Designing a minibinder against a VOC family protein

The target was a VOC family protein from Aerococcaceae.

Target sequence: MKVIPYLNFAHSKEVLDFYAKLGAEDIHILYGTEEMYAEVPAEQRPADPSEFVMNASFTIFGNFIYLSDSWGNQAVDHDGSNLCFAFDQDDADEVDKVKAFFENAIANGCEVLMPLSPTEWSNIFGMFKDPYGITWMFNGE

Starting binder: PSPEERKEQYKQFARFMHEQVREYRENNPGATAQDLMDLPQMMTLAFLEFVRDGADDIDAFLAKLGAKVRRLQ

Predicted complex (target, then binder):
């Protein structure tokens, strides 16, 4: 058994384009079609099915994350939603990858909440918030 | 499979999904709007995993998926 974060966004295509800039890999996107919604009440169908992200998957550091558009493309409040990546703080290659990822995320418009720095529990801990409301945490262990 | 083969498989899947949702609605007159919205999501997630896993036997996949949907009736 495994856990896969499943996130909803009003407009997941632009979120996926953004996560690709952060280094997301293995991106698969399934868009809607008119046939898929034929039995759904018209007022609950996407306005443009071919632009509606039914499901998508990608990986970050080899971990799967799923996305889909929210029904009606409604805005989703992600306050309190965090992705925490635990890494080996004694593995120089992992540390370098986390630092590069963090720096690249900030260069692409993420907001620093806590710069990568020592804490009472970790030699390397940091947090940033992406433009779509997800908080990303990195905890050296 | 090639990107073109995956596109054709997805078209086949979409037609199959429409048939399954229609049959579900006909056999379940109490189905809510939420039930009808959830079925495309569930079935499309299964297809995403089929693609992700590199599977290619679309007919076996659709047969298995159809059996799962019929269990909801």
């Amino acid at each position: 058994m495994k856990v896969i974060p499943y996130l909803n966004f009003a407009h997941s295509k632009e979120v996926l384009d953004f996560y690709a800039k952060l280094g997301a890999e293995d991106i698969h996107i399934l868009y809607g079609t008119e046939e898929m919604y034929a039995e759904v009440p018209a007022e609950q169908r996407p306005a443009d099915p071919s632009e509606f992200v039914m499901n998508a998957s990608f990986t970050i550091f080899g971990n799967f994350i799923y996305l889909s558009d929210s029904w009606g493309n409604q805005a989703v409040d992600h306050d309190g939603s965090n992705l925490c990546f635990a890494f080996d703080q004694d593995d120089a290659d992992e540390v370098d990858k986390v630092k590069a990822f963090f720096e690249n995320a900030i260069a692409n418009g993420c907001e620093v909440l806590m710069p990568l720095s020592p804490t009472e529990w970790s030699n390397i801990f940091g947090m940033f918030k992406d433009p779509y409301g997800i908080t990303w945490m990195f905890n050296g262990e | 499979p090639s990107p073109e083969e995956r596109k054709e498989q997805y078209k086949q899947f979409a037609r199959f999904m429409h048939e399954q949702v229609r049959e579900y609605r006909e056999n379940n007159p109490g189905a809510t709007a939420q039930d009808l919205m959830d079925l495309p999501q569930m079935m499309t997630l299964a297809f995403l995993e089929f693609v992700r896993d590199g599977a290619d036997d679309i007919d076996a996949f659709l047969a298995k998926l159809g059996a799962k949907v019929r269990r909801l009736q």

All structures and binding outcomes here were computed predictions, not assay results.

The first trial put tryptophan in place of the binder's Thr44 and proline in place of Leu48, and predicted binding was reduced. Thr44 had rested on the target's Met54, and Leu48 on its strand residues His28, Leu30 and Asn55 through Ser57. The variant could not be placed reliably. Proline may have distorted the binder's second helix, or tryptophan may have crowded the interface.

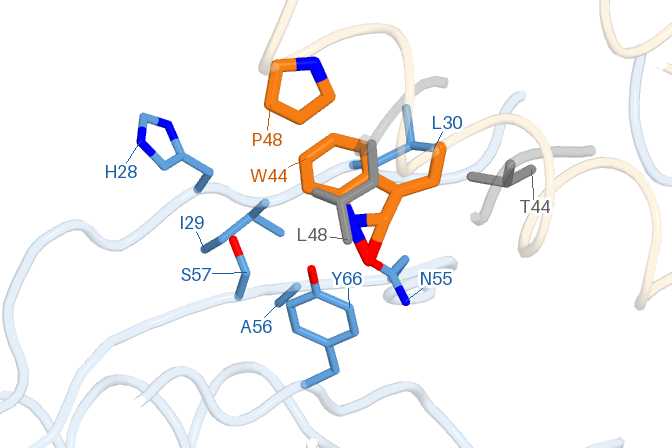
Tryptophan in place of Thr44 and proline in place of Leu48 near target His28, Leu30 and Asn55, with old side chains gray, new ones orange and target residues blue. The close-ups each come from a single predicted structure, whose polar contacts are dashed; only those that persist from model to model count as bonds in the text.

With leucine in place of Ala14 and aspartate in place of Arg22, the second trial came out behind the start in the prediction. These first-helix positions had touched the target's Met36 and Glu39, respectively, and no dependable arrangement emerged afterward. Extra bulk at Met36 or charge repulsion from Glu39 could have been responsible.

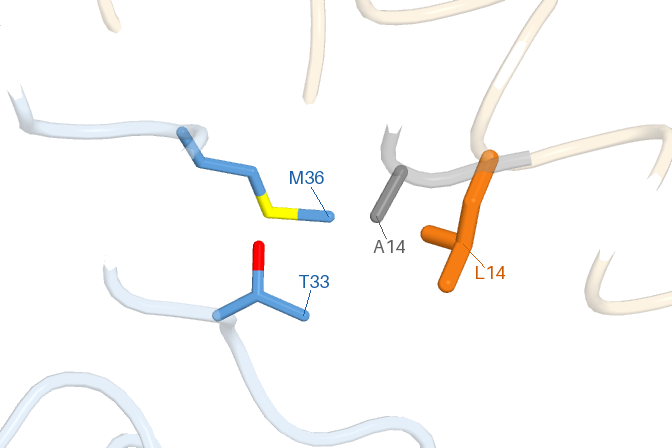
Leucine in place of Ala14, beside target Thr33 and Met36.

The third trial, tyrosine in place of Met37 and tryptophan in place of Phe47, was expected to reduce affinity. Met37 had lain against the target's Val40 and Trp71, and Phe47 against its Leu30. Either larger side chain might have fitted poorly, but the modelled complex was too uncertain to tell.

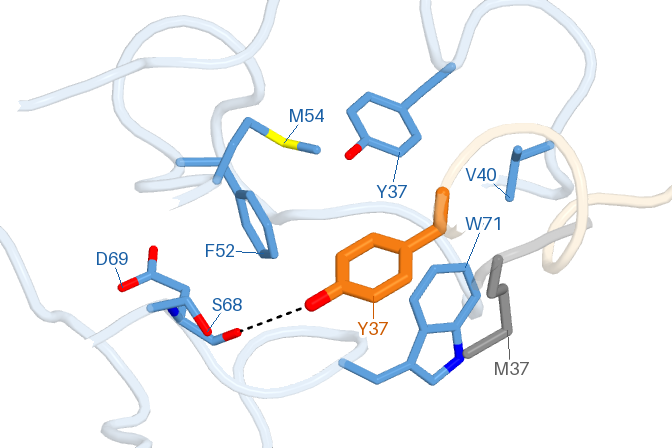
Tyrosine in place of Met37, near target Val40, Phe52 and Trp71.

Phenylalanine in place of Leu48, alone in the fourth trial, reduced predicted binding. No clear binding position was found, suggesting that the space between the target's His28, Leu30 and Asn55 suited a branched leucine better than a broad, rigid ring.

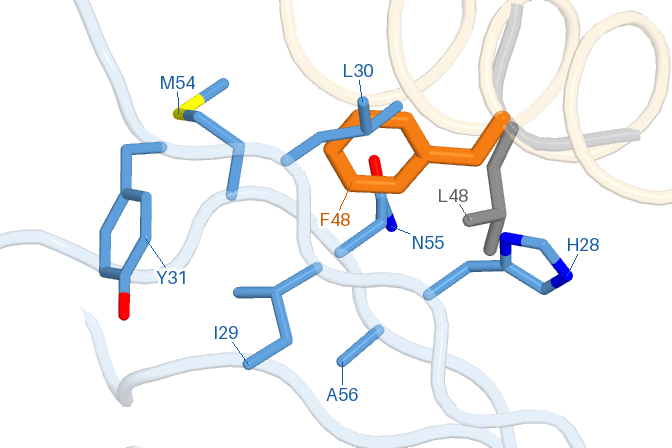
Phenylalanine in place of Leu48, overlaid on the earlier complex near target His28, Leu30 and Asn55.

The fifth trial combined valine in place of Tyr10 with glycine in place of both Thr44 and Ala55. Predicted binding was improved, and this became the best design so far. Val10 lost tyrosine's hydrogen bond to the target's Tyr31 backbone and only grazed its Met36. Gly44 merely brushed target Met54, which the binder's Met17 now reached, while loop position 55 still had no lasting contact. Removing bulk may have let the helices settle more comfortably.

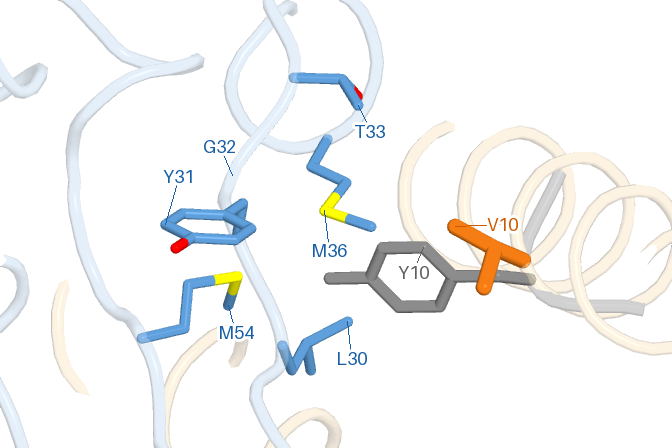
Valine in place of Tyr10, near target Leu30, Tyr31 and Met36.

On that new background, the sixth trial put lysine in place of Arg15 and threonine in place of Leu45, giving what was expected to be a weaker binder. Lys15 kept little of arginine's contact with the target's Glu35. Thr45 still hydrogen-bonded to target Asn55 but lost leucine's packing against Tyr66, perhaps being too short and polar to cover that ring.

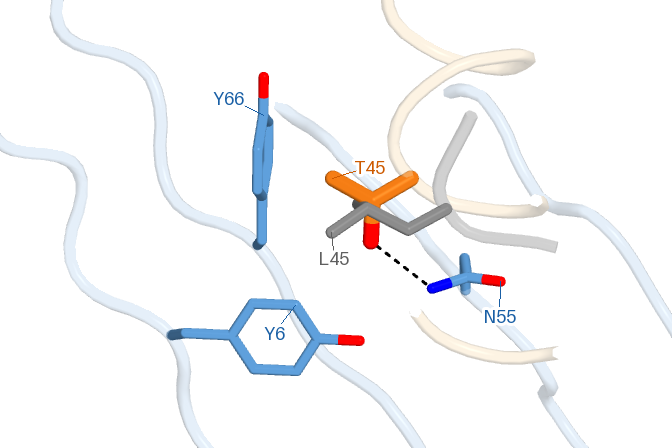
Threonine in place of Leu45, with target Tyr6, Asn55 and Tyr66.

Serine in place of Met37 and threonine in place of Arg52 left the seventh trial far behind in the prediction. Met37 had contacted the target's Gln44 and Trp71, while Arg52 had lain along its His28 and Phe64 and hydrogen-bonded to its Tyr66. The variant had no trustworthy placement, and the short replacements probably could not span those distances.

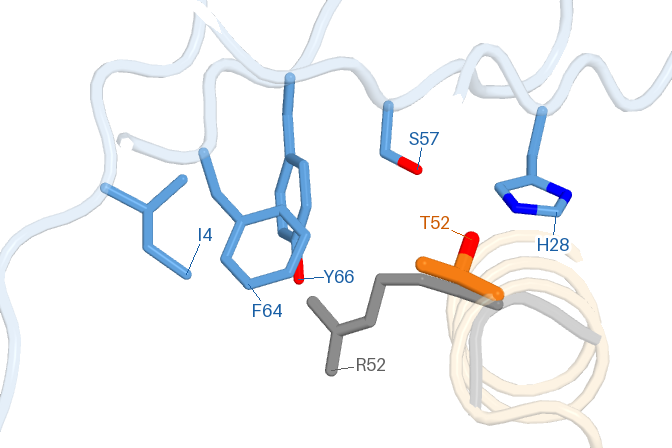
Threonine in place of Arg52, overlaid on the earlier complex near target His28, Phe64 and Tyr66.

The eighth trial restored threonine in place of Gly44 and alanine in place of Gly55, and predicted binding was greatly reduced. No reliable complex remained, so at least one glycine appeared important alongside Val10. Gly44 was the likelier, since it faced the target's Leu30, Met54 and Asn55, where lacking a side chain could allow a close approach.

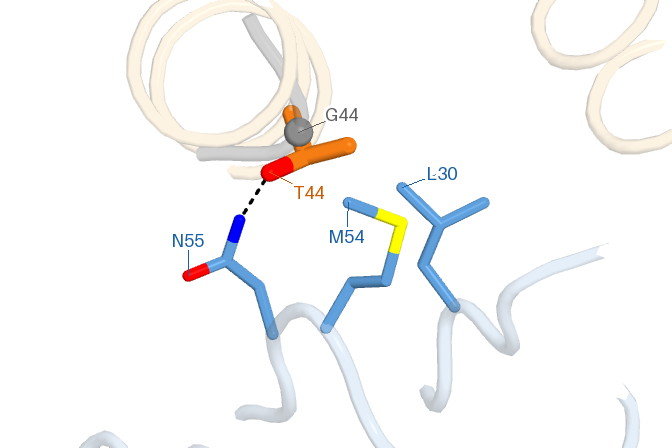
Threonine in place of Gly44, facing target Leu30, Met54 and Asn55.

In the ninth trial, isoleucine in place of Gln41 was expected to reduce affinity. Glutamine had hydrogen-bonded to the target's Tyr6, which a hydrocarbon side chain cannot do. The binder's placement became uncertain, consistent with a need for a polar group here.

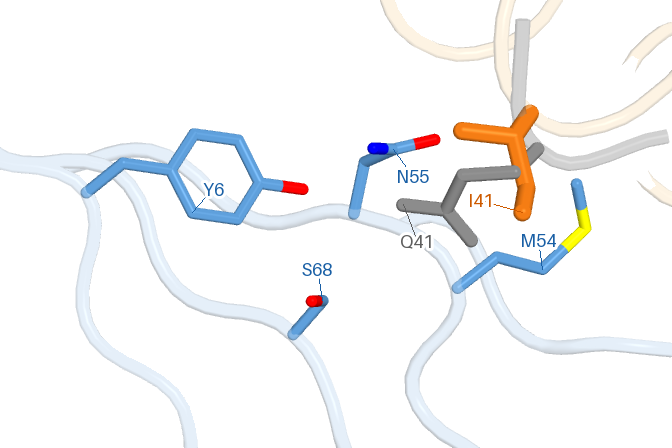
Isoleucine in place of Gln41, near target Tyr6, Asn55 and Ser68.

The tenth trial, valine in place of Arg15 and arginine in place of His18, came out far ahead in the prediction, and both substitutions were kept. Histidine's hydrogen bond to the target's Glu39 became a salt bridge, while Val15 only skimmed target Glu35. A long, positive side chain plausibly suited this acidic patch, although neither substitution was tested alone.

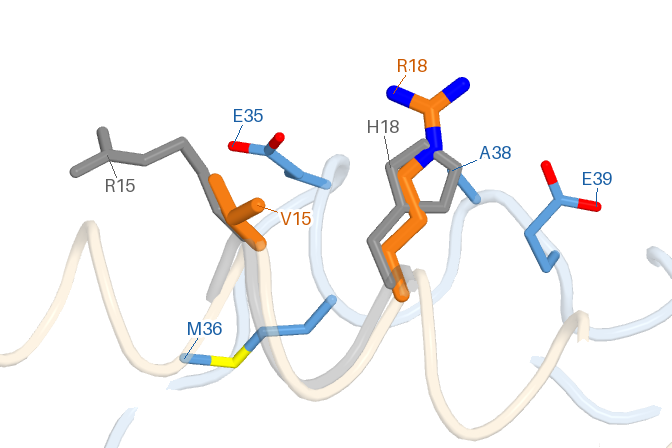
Arginine in place of His18 and valine in place of Arg15, with target Glu35, Ala38 and Glu39.

Alanine in place of both Val15 and Leu45, with lysine in place of Leu48, sharply reduced predicted binding in the eleventh trial. The leucines had covered the target's strands, Leu45 at Tyr6 and Tyr66, and Leu48 around His28 and Ala56. No convincing complex emerged, possibly because alanine removed packing and lysine brought charge into a snug site.

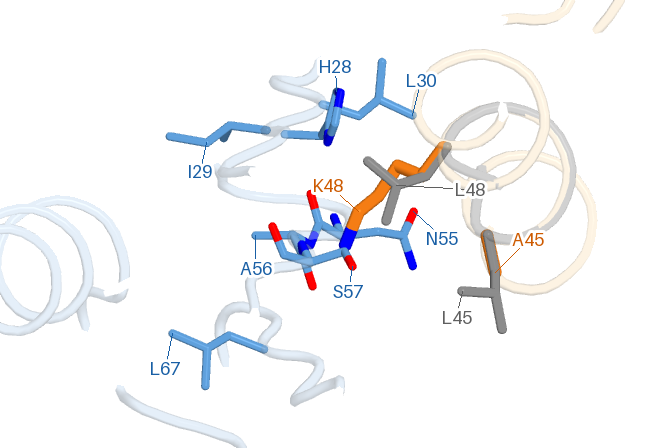
Lysine in place of Leu48 and alanine in place of Leu45, overlaid on the earlier complex near target His28, Asn55 and Ala56.

The twelfth trial put threonine in place of Ala14, lysine in place of Arg25 and glutamate in place of Asp38. It was expected to be a much weaker binder. Alanine had nestled against the target's Glu35 and Met36, whereas threonine only grazed its Thr33. Lys25 traded a backbone hydrogen bond with target Glu39 for a salt bridge, and position 38 stayed out of steady contact. Neighboring contacts also shifted, suggesting that bulk at position 14 displaced the helix.

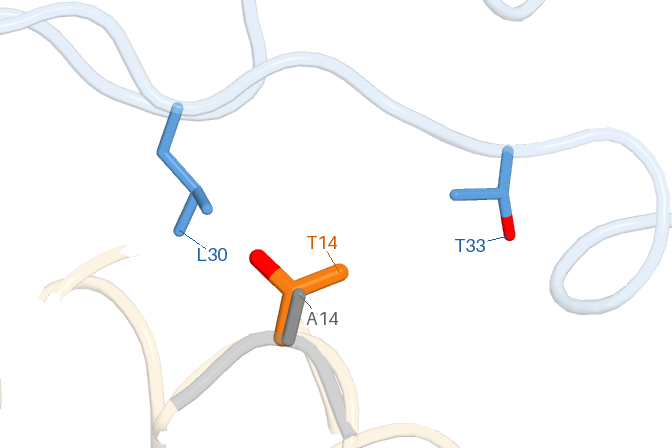
Threonine in place of Ala14 near target Leu30 and Thr33, with the earlier binder overlaid on the new complex.

Glutamate in place of Leu36, leucine in place of Met37 and isoleucine in place of Arg52 put the thirteenth trial far behind in the prediction. Positions 36 and 37 kept their partners. Ile52 still touched the target's His28 and Phe64 but lacked the hydrogen bond to its Tyr66, and the binder's Gln41 and Leu48 lost contacts too. Nonpolar packing may have been insufficient at position 52.

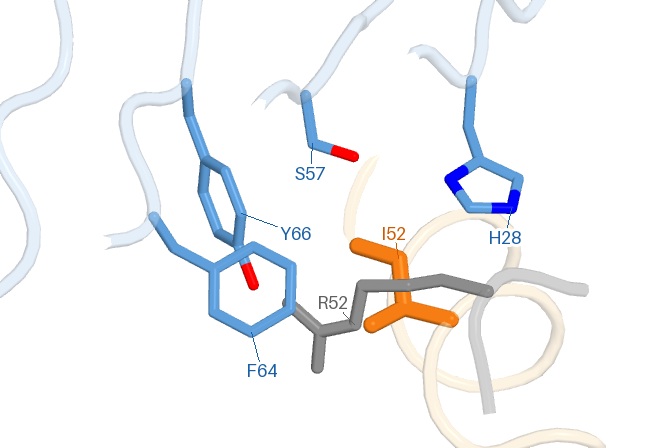
Isoleucine in place of Arg52, among target His28, Ser57, Phe64 and Tyr66.

The fourteenth trial introduced valine in place of Ala14, leucine in place of Val21 and glutamine in place of Arg52. Predicted binding fell steeply. The first two enlarged side chains facing the target's Met36 and Glu39, while the third removed arginine's reach and charge near its Tyr66. Without a dependable structure, the cause remained unresolved.

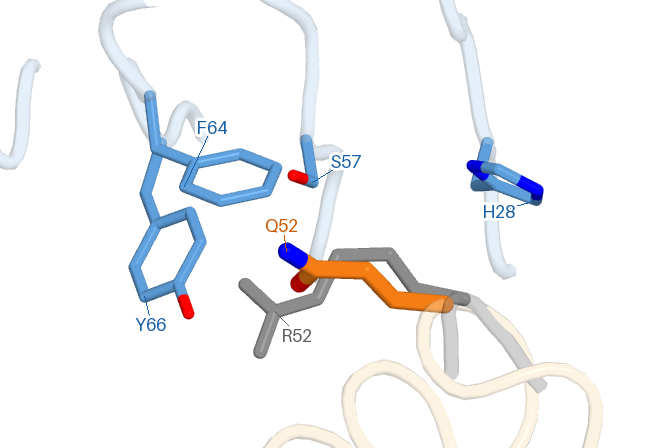
Glutamine in place of Arg52, overlaid on the earlier complex near target His28, Phe64 and Tyr66.

In the fifteenth trial, leucine in place of Val10 and methionine in place of Pro40 were expected to enhance affinity, and both were carried forward. Proline had touched only the target's Tyr37, whereas methionine also reached its Met36, Val40 and Met54. Leu10 made just glancing contacts. Filling this hydrophobic patch seemed the likelier explanation, though removing proline might also have steadied the helix.

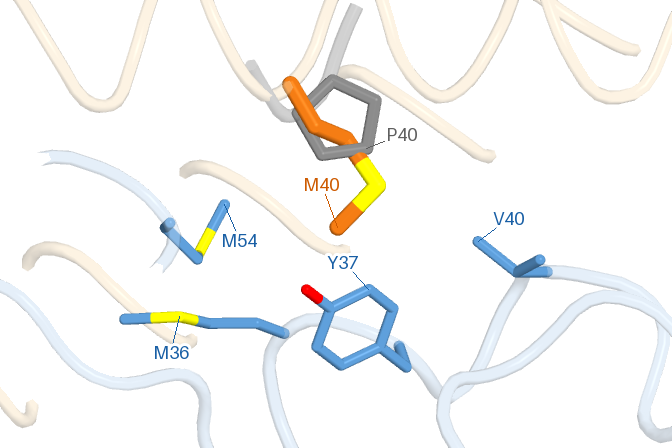
Methionine in place of Pro40, among target Met36, Tyr37, Val40 and Met54.

Phenylalanine in place of Met37 improved predicted binding in the sixteenth trial, giving a new best design so far. The ring kept methionine's contacts with the target's Phe52 and Trp71 and exchanged its Tyr37 for Ser70. Aromatic packing probably helped. The similar tyrosine in the third trial had carried an extra hydroxyl, accompanied another substitution and sat in a different background.

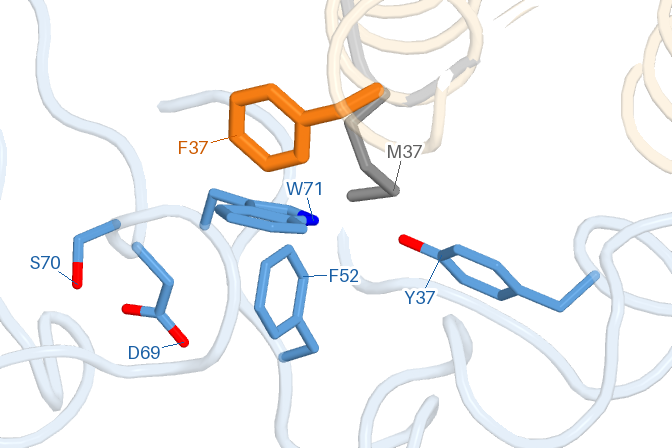
Phenylalanine in place of Met37, beside target Phe52, Ser70 and Trp71.

The seventeenth trial, arginine in place of Val15 and alanine in place of Arg25, came out behind in the prediction. Position 15 still touched the target's Glu35, but the binder's Arg18 lost its salt bridge to that residue. Ala25 gave up both the hydrogen bond to the target's Glu39 backbone and the contact with its Pro41. Either change could have mattered.

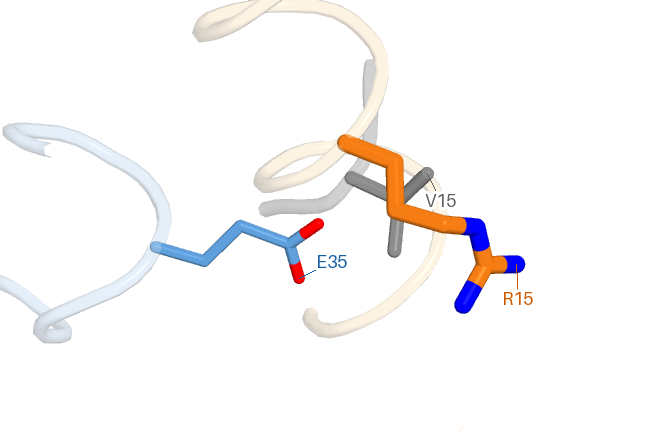
Arginine in place of Val15, next to target Glu35.

With lysine in place of Arg25 and glutamate in place of Gln34, predicted binding was essentially unchanged in the eighteenth trial, and neither was kept. Lys25 preserved the backbone hydrogen bond to the target's Glu39 and added a salt bridge, while Glu34 settled against target Trp71. Lost packing, between position 25 and target Pro41 and between Arg18 and target Glu39, may have offset those gains.

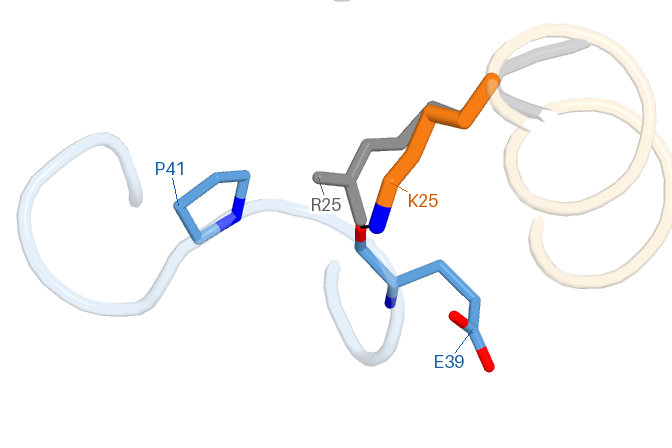
Lysine in place of Arg25, with target Glu39 and Pro41.

The best design overall came from the sixteenth trial and was expected to be a much stronger binder than the start. It carried Leu10, Val15, Arg18, Phe37, Met40, Gly44 and Gly55.

Final binder: PSPEERKEQLKQFAVFMREQVREYRENNPGATAQDLFDLMQMMGLAFLEFVRDGGDDIDAFLAKLGAKVRRLQ

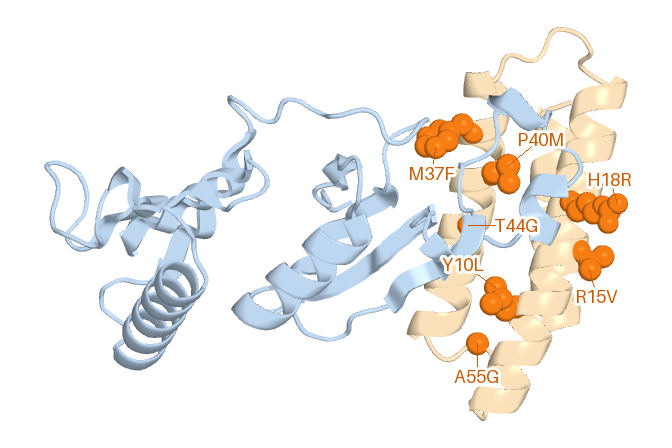
The final complex, with the target pale blue, the binder pale orange and side chains that differ from the start as orange spheres.

On the binder's first helix, the predictions favored long, positive side chains facing the target's acidic patch: Arg18 at Glu35 and Glu39, and arginine or perhaps lysine at position 25. They also favored Val15 and a small Ala14 against target Met36. On the second helix, they favored Phe37 beside the target's Phe52 and Trp71, Met40 in the hydrophobic patch, and Gly44, Leu45 and Leu48 over the strands, with Gln41 and Arg52 supplying hydrogen bonds to target Tyr6 and Tyr66.

Single substitutions argued against phenylalanine at binder position 48 and isoleucine at 41. Less certainly, because the substitutions came in groups, the predictions disfavored bulk at 14 or 44, short side chains at 25, 37 or 45, proline or charge at 48, and the loss of Arg52.